# Design review: a minibinder for a DUF4907 protein

The target is a DUF4907 domain-containing protein from Chitinophaga.

Target sequence: MTKRKLIWTVPLTLLLLPAAYRYHRHASPDADMVQLTVVPFETGGGWGYQVMVDHRSFICQDVIPGIAGNRPFRTKTDAQRVGQAVVEKLMAHQRPTITLTELMKMQVAGVQ

Starting binder sequence: QKMSEEDYEMYALAFKIIRKRARRNEGPEFDEEELREILEEVFEKLARRRGRPLSEEEKERLRRFLSTTHFNYLKDILR

A model of the two together, with the target as the first chain:
């Protein structure tokens, strides 16, 4: 009597668990999101930035974009702000490039 | 800030293809033929990874991001 009830419940549970797991995974909006982080770093006597996705490097920019001379950012703050602007453009599905005009509006040092 | 995994996959694949082609191309820009080839390669590989054809909405989003102008600027920032 009791053994027959347990046998039926176990097979049914084994069949439903994979389906419930797939359904829960698809219905969980946080499971389909990744975290972007801007991490400045020292390079060439100045600063660059990385855009990290969780813990993996996604974009690495070691020079000021859009100017001649391949010079790093002069300050950590400048590297961080430009990296954040790149992330904001990616989130808006826009071109993640930074123009000279945009650098000047952000008052990034050394872009005269 | 958080991004959907679908968007991350799209950008990561596009950047990988652009970086690979940028290393082969000594010039400052991609020409129009190569930019078209990059877009088609992204469509093909993304559809393969997702196991289905891309929707027209997905293709349009990729075109907006991966337009000919975007590829040339991305070559400059992804050196």
């Amino acid at each position: 009597m009791t053994k027959r009830k347990l046998i039926w419940t176990v097979p049914l549970t084994l069949l439903l668990l994979p389906a419930a797991y797939r359904y829960h995974r698809h219905a969980s909006p946080d499971a389909d999101m990744v975290q972007l982080t801007v991490v400045p770093f020292e390079t060439g006597g100045g600063w660059g930035y990385q855009v990290m996705v969780d813990h993996r490097s996604f974009i690495c920019q070691d020079v000021i974009p859009g100017i001649a001379g391949n010079r790093p950012f002069r300050t950590k703050t400048d590297a961080q702000r430009v990296g954040q602007a790149v992330v904001e453009k990616l989130m808006a599905h826009q071109r993640p490039t930074i123009t000279l005009t945009e650098l000047m509006k952000m008052q990034v040092a050394g872009v005269q | 800030q958080k991004m959907s995994e679908e968007d991350y996959e799209m950008y990561a694949l596009a950047f990988k293809i652009i970086r690979k082609r940028a290393r082969r191309n000594e010039g400052p820009e991609f020409d129009e033929e190569e930019l078209r080839e990059i877009l088609e390669e992204v469509f093909e590989k993304l559809a393969r990874r997702r196991g289905r054809p891309l929707s027209e909405e997905e293709k349009e989003r990729l075109r907006r991001f991966l337009s000919t102008t975007h590829f040339n600027y991305l070559k400059d920032i992804l050196r």

All structures and outcomes here are computed predictions, untested by experiment.

## Asp7Ser + Tyr11Leu

The Asp7Ser + Tyr11Leu mutant is predicted to bind less strongly than the starting binder, which remains the parent sequence. Both original residues sit in helix 1 and contact target His93; Tyr11 also lies against target Phe58 and Leu90. The mutant cannot be placed reliably, and neither swap can be singled out.

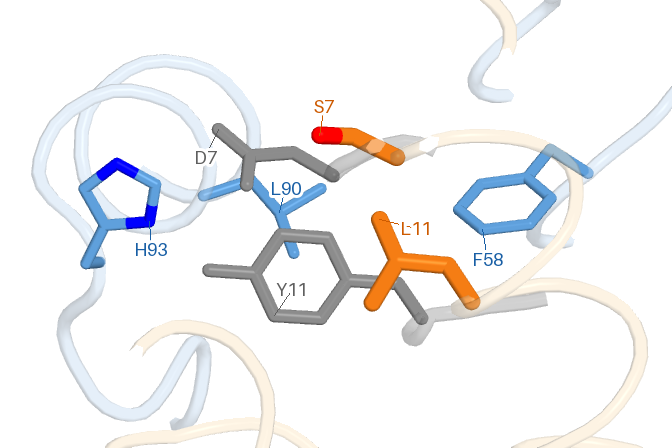
Asp7Ser + Tyr11Leu, with old side chains gray, new ones orange, and target Phe58, Leu90 and His93 blue. Only one of the repeated predictions is pictured each time, with dashes for its possible hydrogen bonds; the text follows the consensus of the predictions, so the two can differ.

## Lys2His + Ile77Thr

I'd call Lys2His + Ile77Thr neutral for predicted binding, so neither swap is kept. On the binder's strand, His2 adds a hydrogen bond to target Gln35. In helix 4, the smaller, polar Thr77 gives up isoleucine's contact with target Pro96. Gain and loss may cancel.

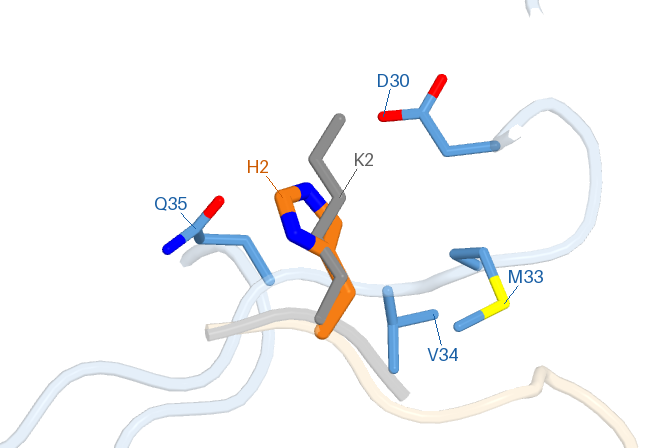
Lys2His beside target Asp30, Met33, Val34 and Gln35.

## Gln1Tyr + Tyr11Phe

As modelled, Gln1Tyr + Tyr11Phe may well bind as tightly as the parent sequence, which stays. Tyr1 hydrogen-bonds to target Glu88 instead of Gln84. Phe11 loses the hydroxyl's hydrogen bonds but still meets target Phe58 and Leu90, suggesting that the ring matters most, unless Tyr1 is compensating.

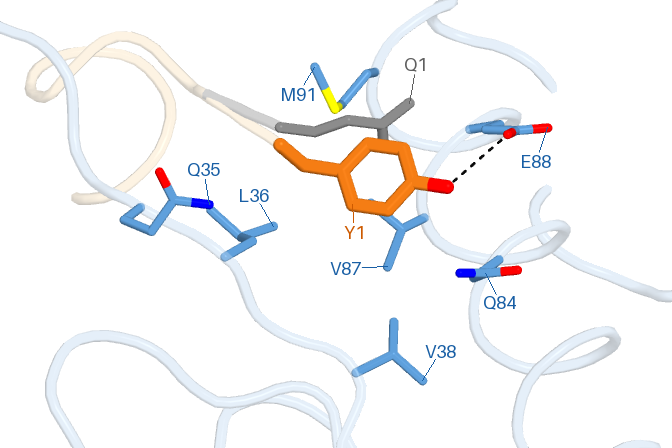
Gln1Tyr beside target Gln84, Val87, Glu88 and Met91.

## Met3Tyr

With Met3Tyr in place, predicted engagement of the target is worse, and the swap is dropped. Binder Met3 pairs its backbone with target Val34 and nestles among target Leu36, Leu90 and Met91. No dependable pose emerges; a rigid, bulky ring may not fit where flexible methionine does.

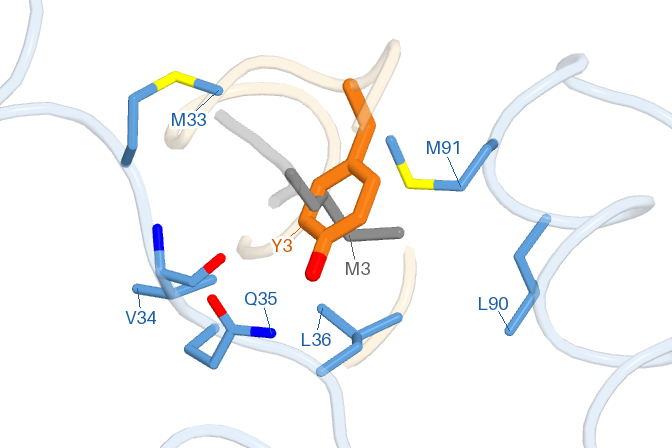
Met3Tyr overlaid on the parent pose, with target Val34, Leu36, Leu90 and Met91.

## Lys2Arg + Phe65Tyr

Lys2Arg + Phe65Tyr shows essentially no change in computed affinity and is not kept. Arg2 forms a salt bridge with target Asp30, while Tyr65 in helix 3 leaves target Leu90 and Pro96 for His93. Binder Tyr11 and His70 lose hydrogen bonds to target His93 and Arg95, respectively, perhaps offsetting the bridge.

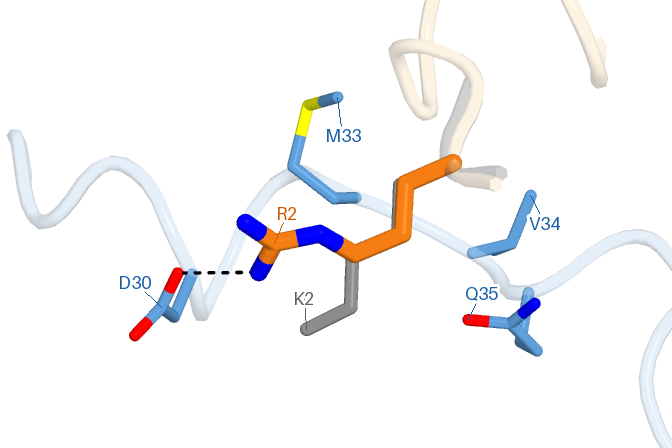
Lys2Arg beside target Asp30, Met33, Val34 and Gln35.

## Tyr11Glu + His70Glu

After Tyr11Glu + His70Glu, predicted affinity is lower, and the parent sequence stands. Glutamate could in principle suit target Arg95, which the binder's loop residue His70 contacts. At position 11, however, it puts a charge where a ring covers hydrophobic target residues. That cost is plausible but unconfirmed without a trustworthy pose.

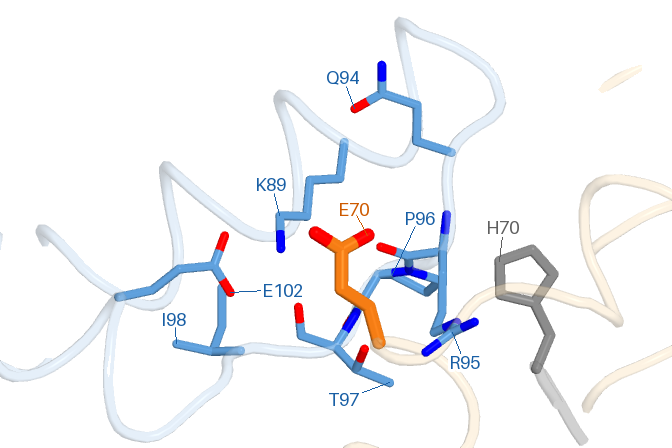
His70Glu overlaid on the parent pose, with target Gln94, Arg95 and Pro96.

## Ala12Gly + Arg61Tyr

The Ala12Gly + Arg61Tyr mutant is expected to bind less strongly and is set aside. Binder Ala12 only grazes target Phe58, as binder Arg61 does target His93, and the mutant's placement is uncertain, so contacts explain little. Glycine might destabilize helix 1.

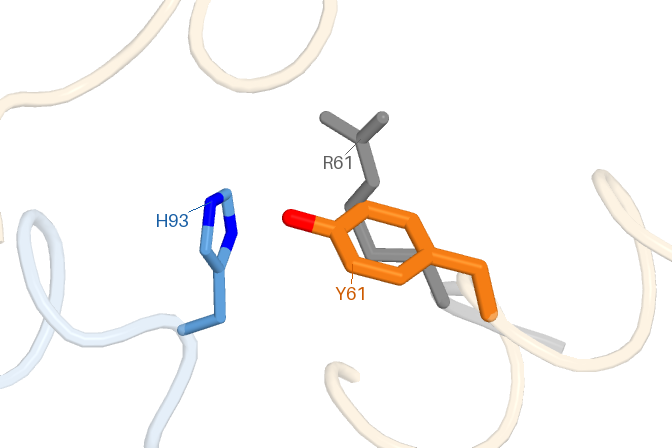
Arg61Tyr overlaid on the parent pose, with target His93.

## Phe65Arg

I'd call Phe65Arg a winner for predicted binding, and it joins the parent sequence. Arg65 rests against target His93 instead of Leu90 and Pro96, and binder Gln1 gains contact with target Met91. A flexible, charged side chain may suit this target loop, but Tyr65 makes the same move in a neutral mutant, so touching His93 does not by itself explain the gain.

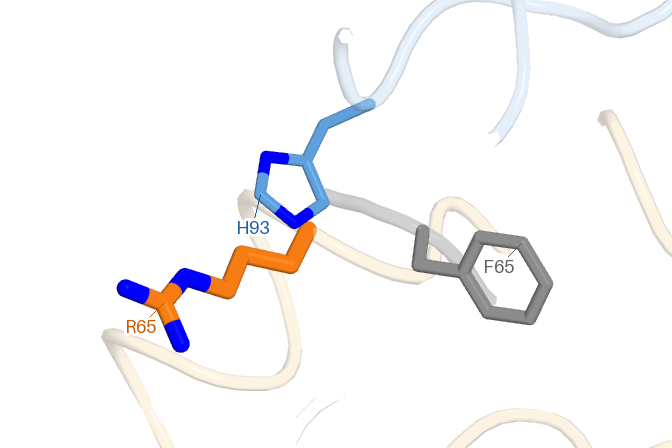
Phe65Arg beside target His93, with the old binder overlaid on the new pose.

## Lys2Thr

Taken alone, the Lys2Thr mutant is predicted to bind less tightly than the parent sequence, which is retained. In this parent, Lys2 forms a salt bridge with target Asp30 and lies along Met33 and Gln35. Threonine lacks that reach and charge, a possible cost in this background, though the mutant's pose is unresolved.

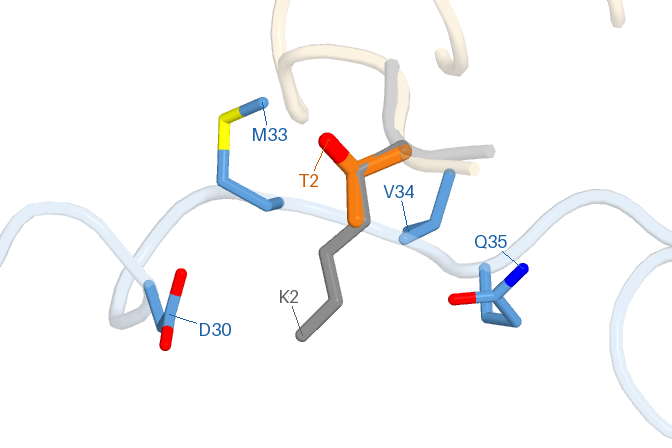
Lys2Thr overlaid on the parent pose, with target Asp30, Met33 and Gln35.

## Tyr11Asn

With Tyr11Asn in place, modelled binding is far worse, and tyrosine stays. Asparagine is probably too short and polar to replace the ring against target Phe58 and Leu90, or to reach the Leu90 backbone. No convincing pose is found, as with the leucine and glutamate mutants here.

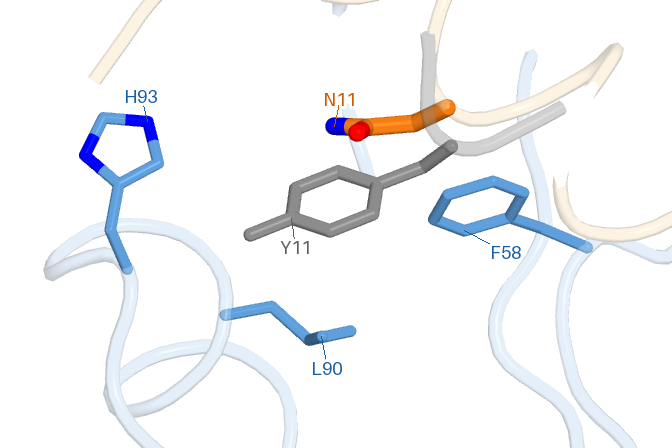
Tyr11Asn overlaid on the parent pose, with target Phe58, Leu90 and His93.

## Lys2Thr + Leu78Val

Lys2Thr + Leu78Val shows a gain in computed affinity, and both swaps carry forward. Thr2 touches only target Met33, Val78 gives up leucine's faint contact with target Phe58 and Ile59, and binder Thr69 gains a hydrogen bond to target Arg95. Since Lys2Thr alone loses, Leu78Val makes the difference in this background, perhaps indirectly by changing how helix 4 sits.

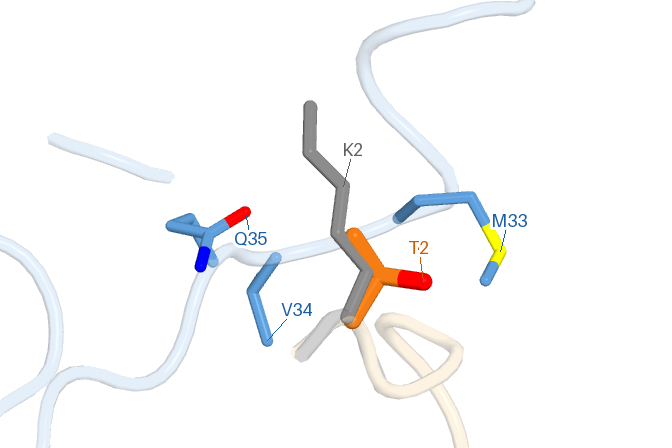
Lys2Thr beside target Met33, Val34 and Gln35, with the old binder overlaid on the new pose.

## Asp76His + Ile77Val

After Asp76His + Ile77Val, expected affinity is far lower, and both are discarded. His76 makes no lasting contact, while the shorter Val77 leaves target Pro96 for Ile59 and a backbone bond with Cys60. Binder Met3 also loses target Leu90 and Met91, so the cost may be spread across the hydrophobic interface.

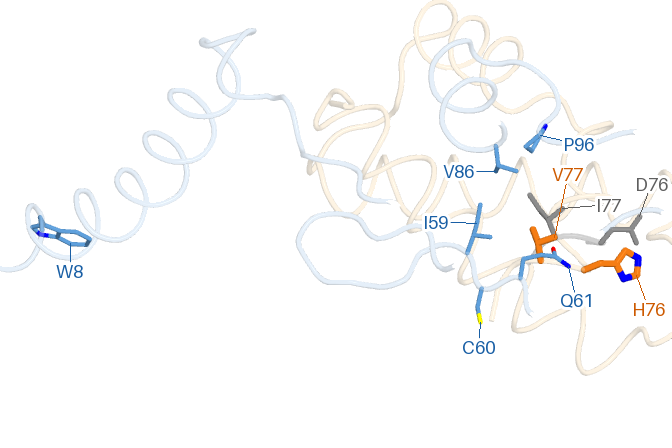
Asp76His + Ile77Val beside target Ile59, Cys60, Gln61 and Pro96.

## Met3Leu

The Met3Leu mutant is predicted to bind less strongly, so methionine stays. Leu3 preserves the backbone pairing but trades target Met91 for Phe58. Binder Asp7 stops packing against target His93, and binder Tyr11 and Thr69 lose hydrogen bonds. The branched side chain may seat the binder differently.

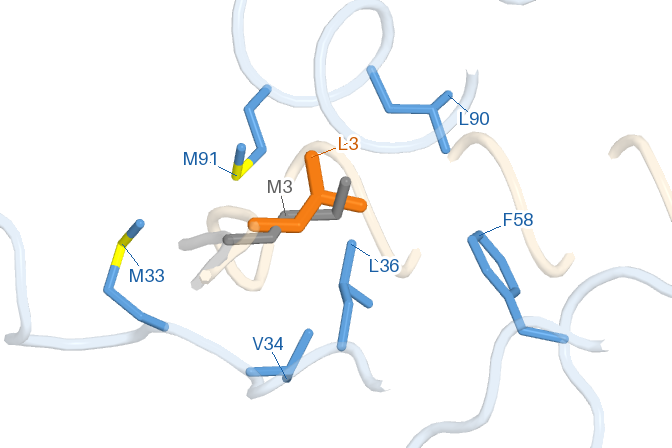
Met3Leu beside target Leu36, Phe58, Leu90 and Met91.

## Asp7Gln

I'd call Asp7Gln a heavy loser for predicted binding, and it is dropped. In the parent sequence, Asp7 touches and hydrogen-bonds to target His93. The mutant has no reliable pose, but a short carboxylate plausibly suits that histidine better than a longer, neutral amide.

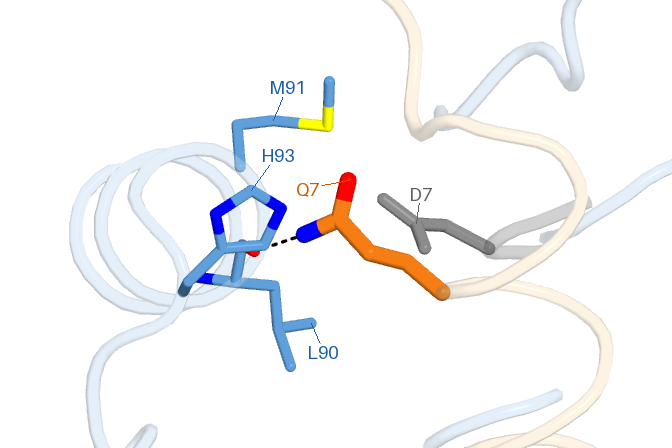
Asp7Gln beside target Leu90, Met91 and His93.

## Met3Leu + Ser4Asn

Met3Leu + Ser4Asn is expected to bind far less tightly than the parent sequence, which stays. Binder Ser4 only brushes target Asp32 and Met33, yet the loss exceeds that of Met3Leu alone. Serine might cap the start of helix 1, though the mutant's uncertain placement leaves the cause open.

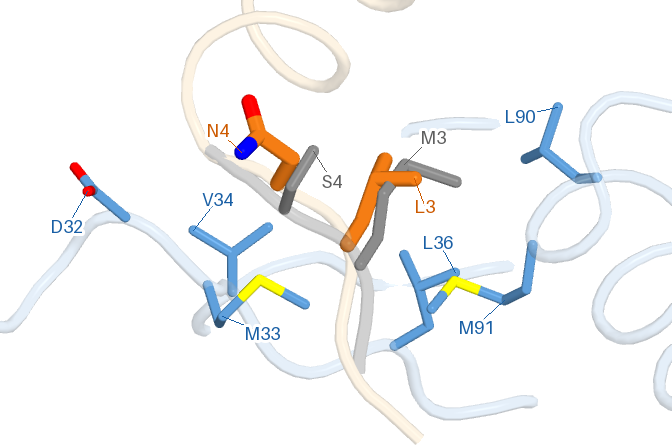
Met3Leu + Ser4Asn beside target Asp32, Met33, Leu36 and Leu90.

## Phe71Pro + Ile77Leu

With Phe71Pro + Ile77Leu in place, the target is predicted to be engaged far better, and both enter the parent sequence. Leu77 keeps target Pro96 and adds the hydrophobic Ile59, Val86 and Leu90. Binder Thr68 and Thr69 gain contacts with target His93. Position 71 makes no stable target contact before or after, but proline may favor the start of helix 4. Either swap could contribute.

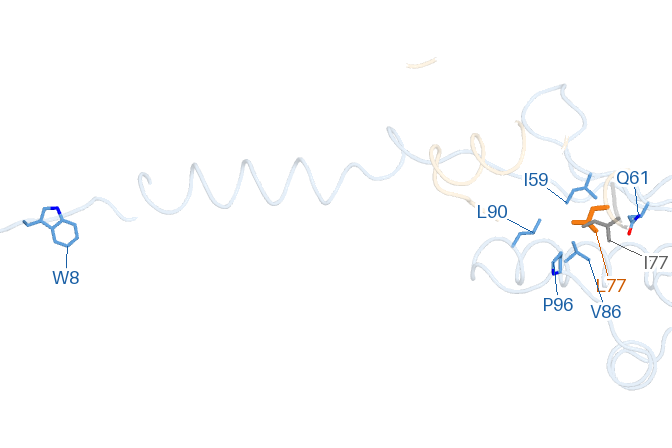
Ile77Leu beside target Ile59, Val86, Leu90 and Pro96.

## Tyr73Asp

Tyr73Asp shows a large loss in computed affinity and is rejected. In helix 4, Asp73 still touches target Arg95, Pro96 and Thr97, replacing a hydrogen bond to Arg95 with a salt bridge. Binder Leu77, however, loses target Leu90. The charge pair apparently cannot substitute for the ring's broad surface.

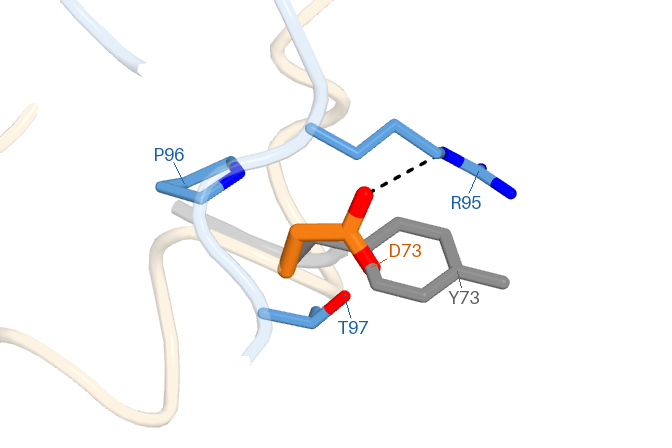
Tyr73Asp beside target Arg95, Pro96 and Thr97.

## Gln1Asn + Thr69Leu

After Gln1Asn + Thr69Leu, predicted affinity is far lower, and neither is kept. Asn1 adds a hydrogen bond to target Gln84, while Leu69 in helix 3 leaves target His93 and Gln94 for Pro96. Binder Thr68 and Tyr73 lose their hydrogen bonds to that loop. This may explain the loss, though the swaps are not separated.

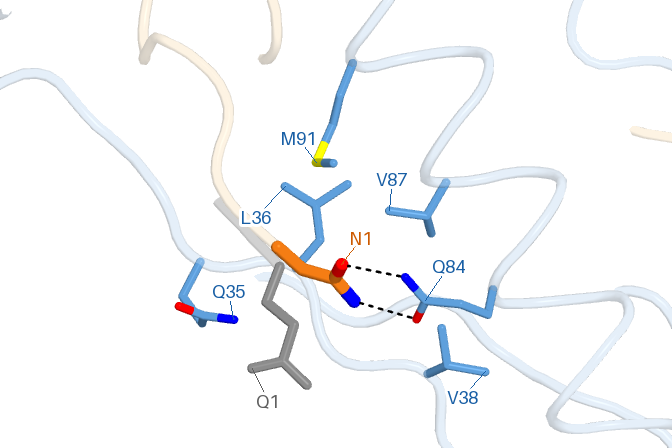
Gln1Asn beside target Gln35, Leu36, Gln84 and Val87.

## The resulting design

The best design carries Lys2Thr + Phe65Arg + Phe71Pro + Ile77Leu + Leu78Val. It is predicted to bind far better than the starting binder, with a confidently modelled interface.

Final sequence: QTMSEEDYEMYALAFKIIRKRARRNEGPEFDEEELREILEEVFEKLARRRGRPLSEEEKERLRRRLSTTHPNYLKDLVR

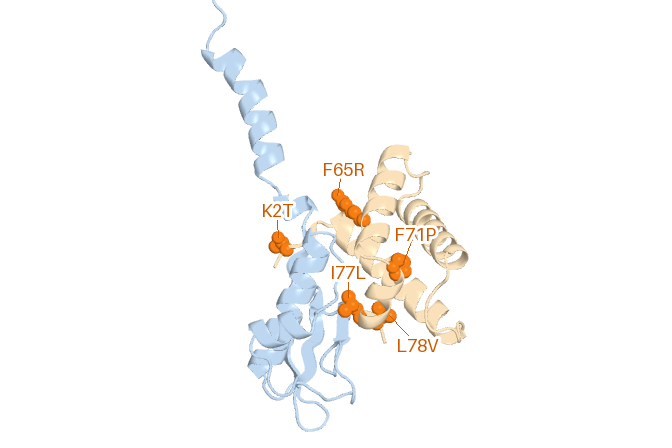
The final complex, with the target pale blue, the binder pale orange and side chains changed from the start as orange spheres.

## What the predictions favor

The predictions favor a binder that pairs its N-terminal backbone with target Val34 and Leu36 and covers the hydrophobic surface around target Phe58, Ile59 and Leu90. On the binder, that means flexible methionine at 3, an aromatic ring at 11 and leucine at 77, the last tested only with Pro71. Binder Tyr8 and Phe15 also cover this surface but are never varied.

Along the target loop from His93 to Thr97, the favored binder residues are short, acidic Asp7, long, basic Arg65, small, polar Thr68 and Thr69, and aromatic Tyr73. Evidence for the threonines is indirect. Elsewhere, binder Thr2 is favored only alongside Val78.

The models argue against tyrosine or leucine at binder position 3, glutamine at 7, and removing the rings at 11 or 73. They also caution against giving up hydrophobic packing for a new hydrogen bond or salt bridge.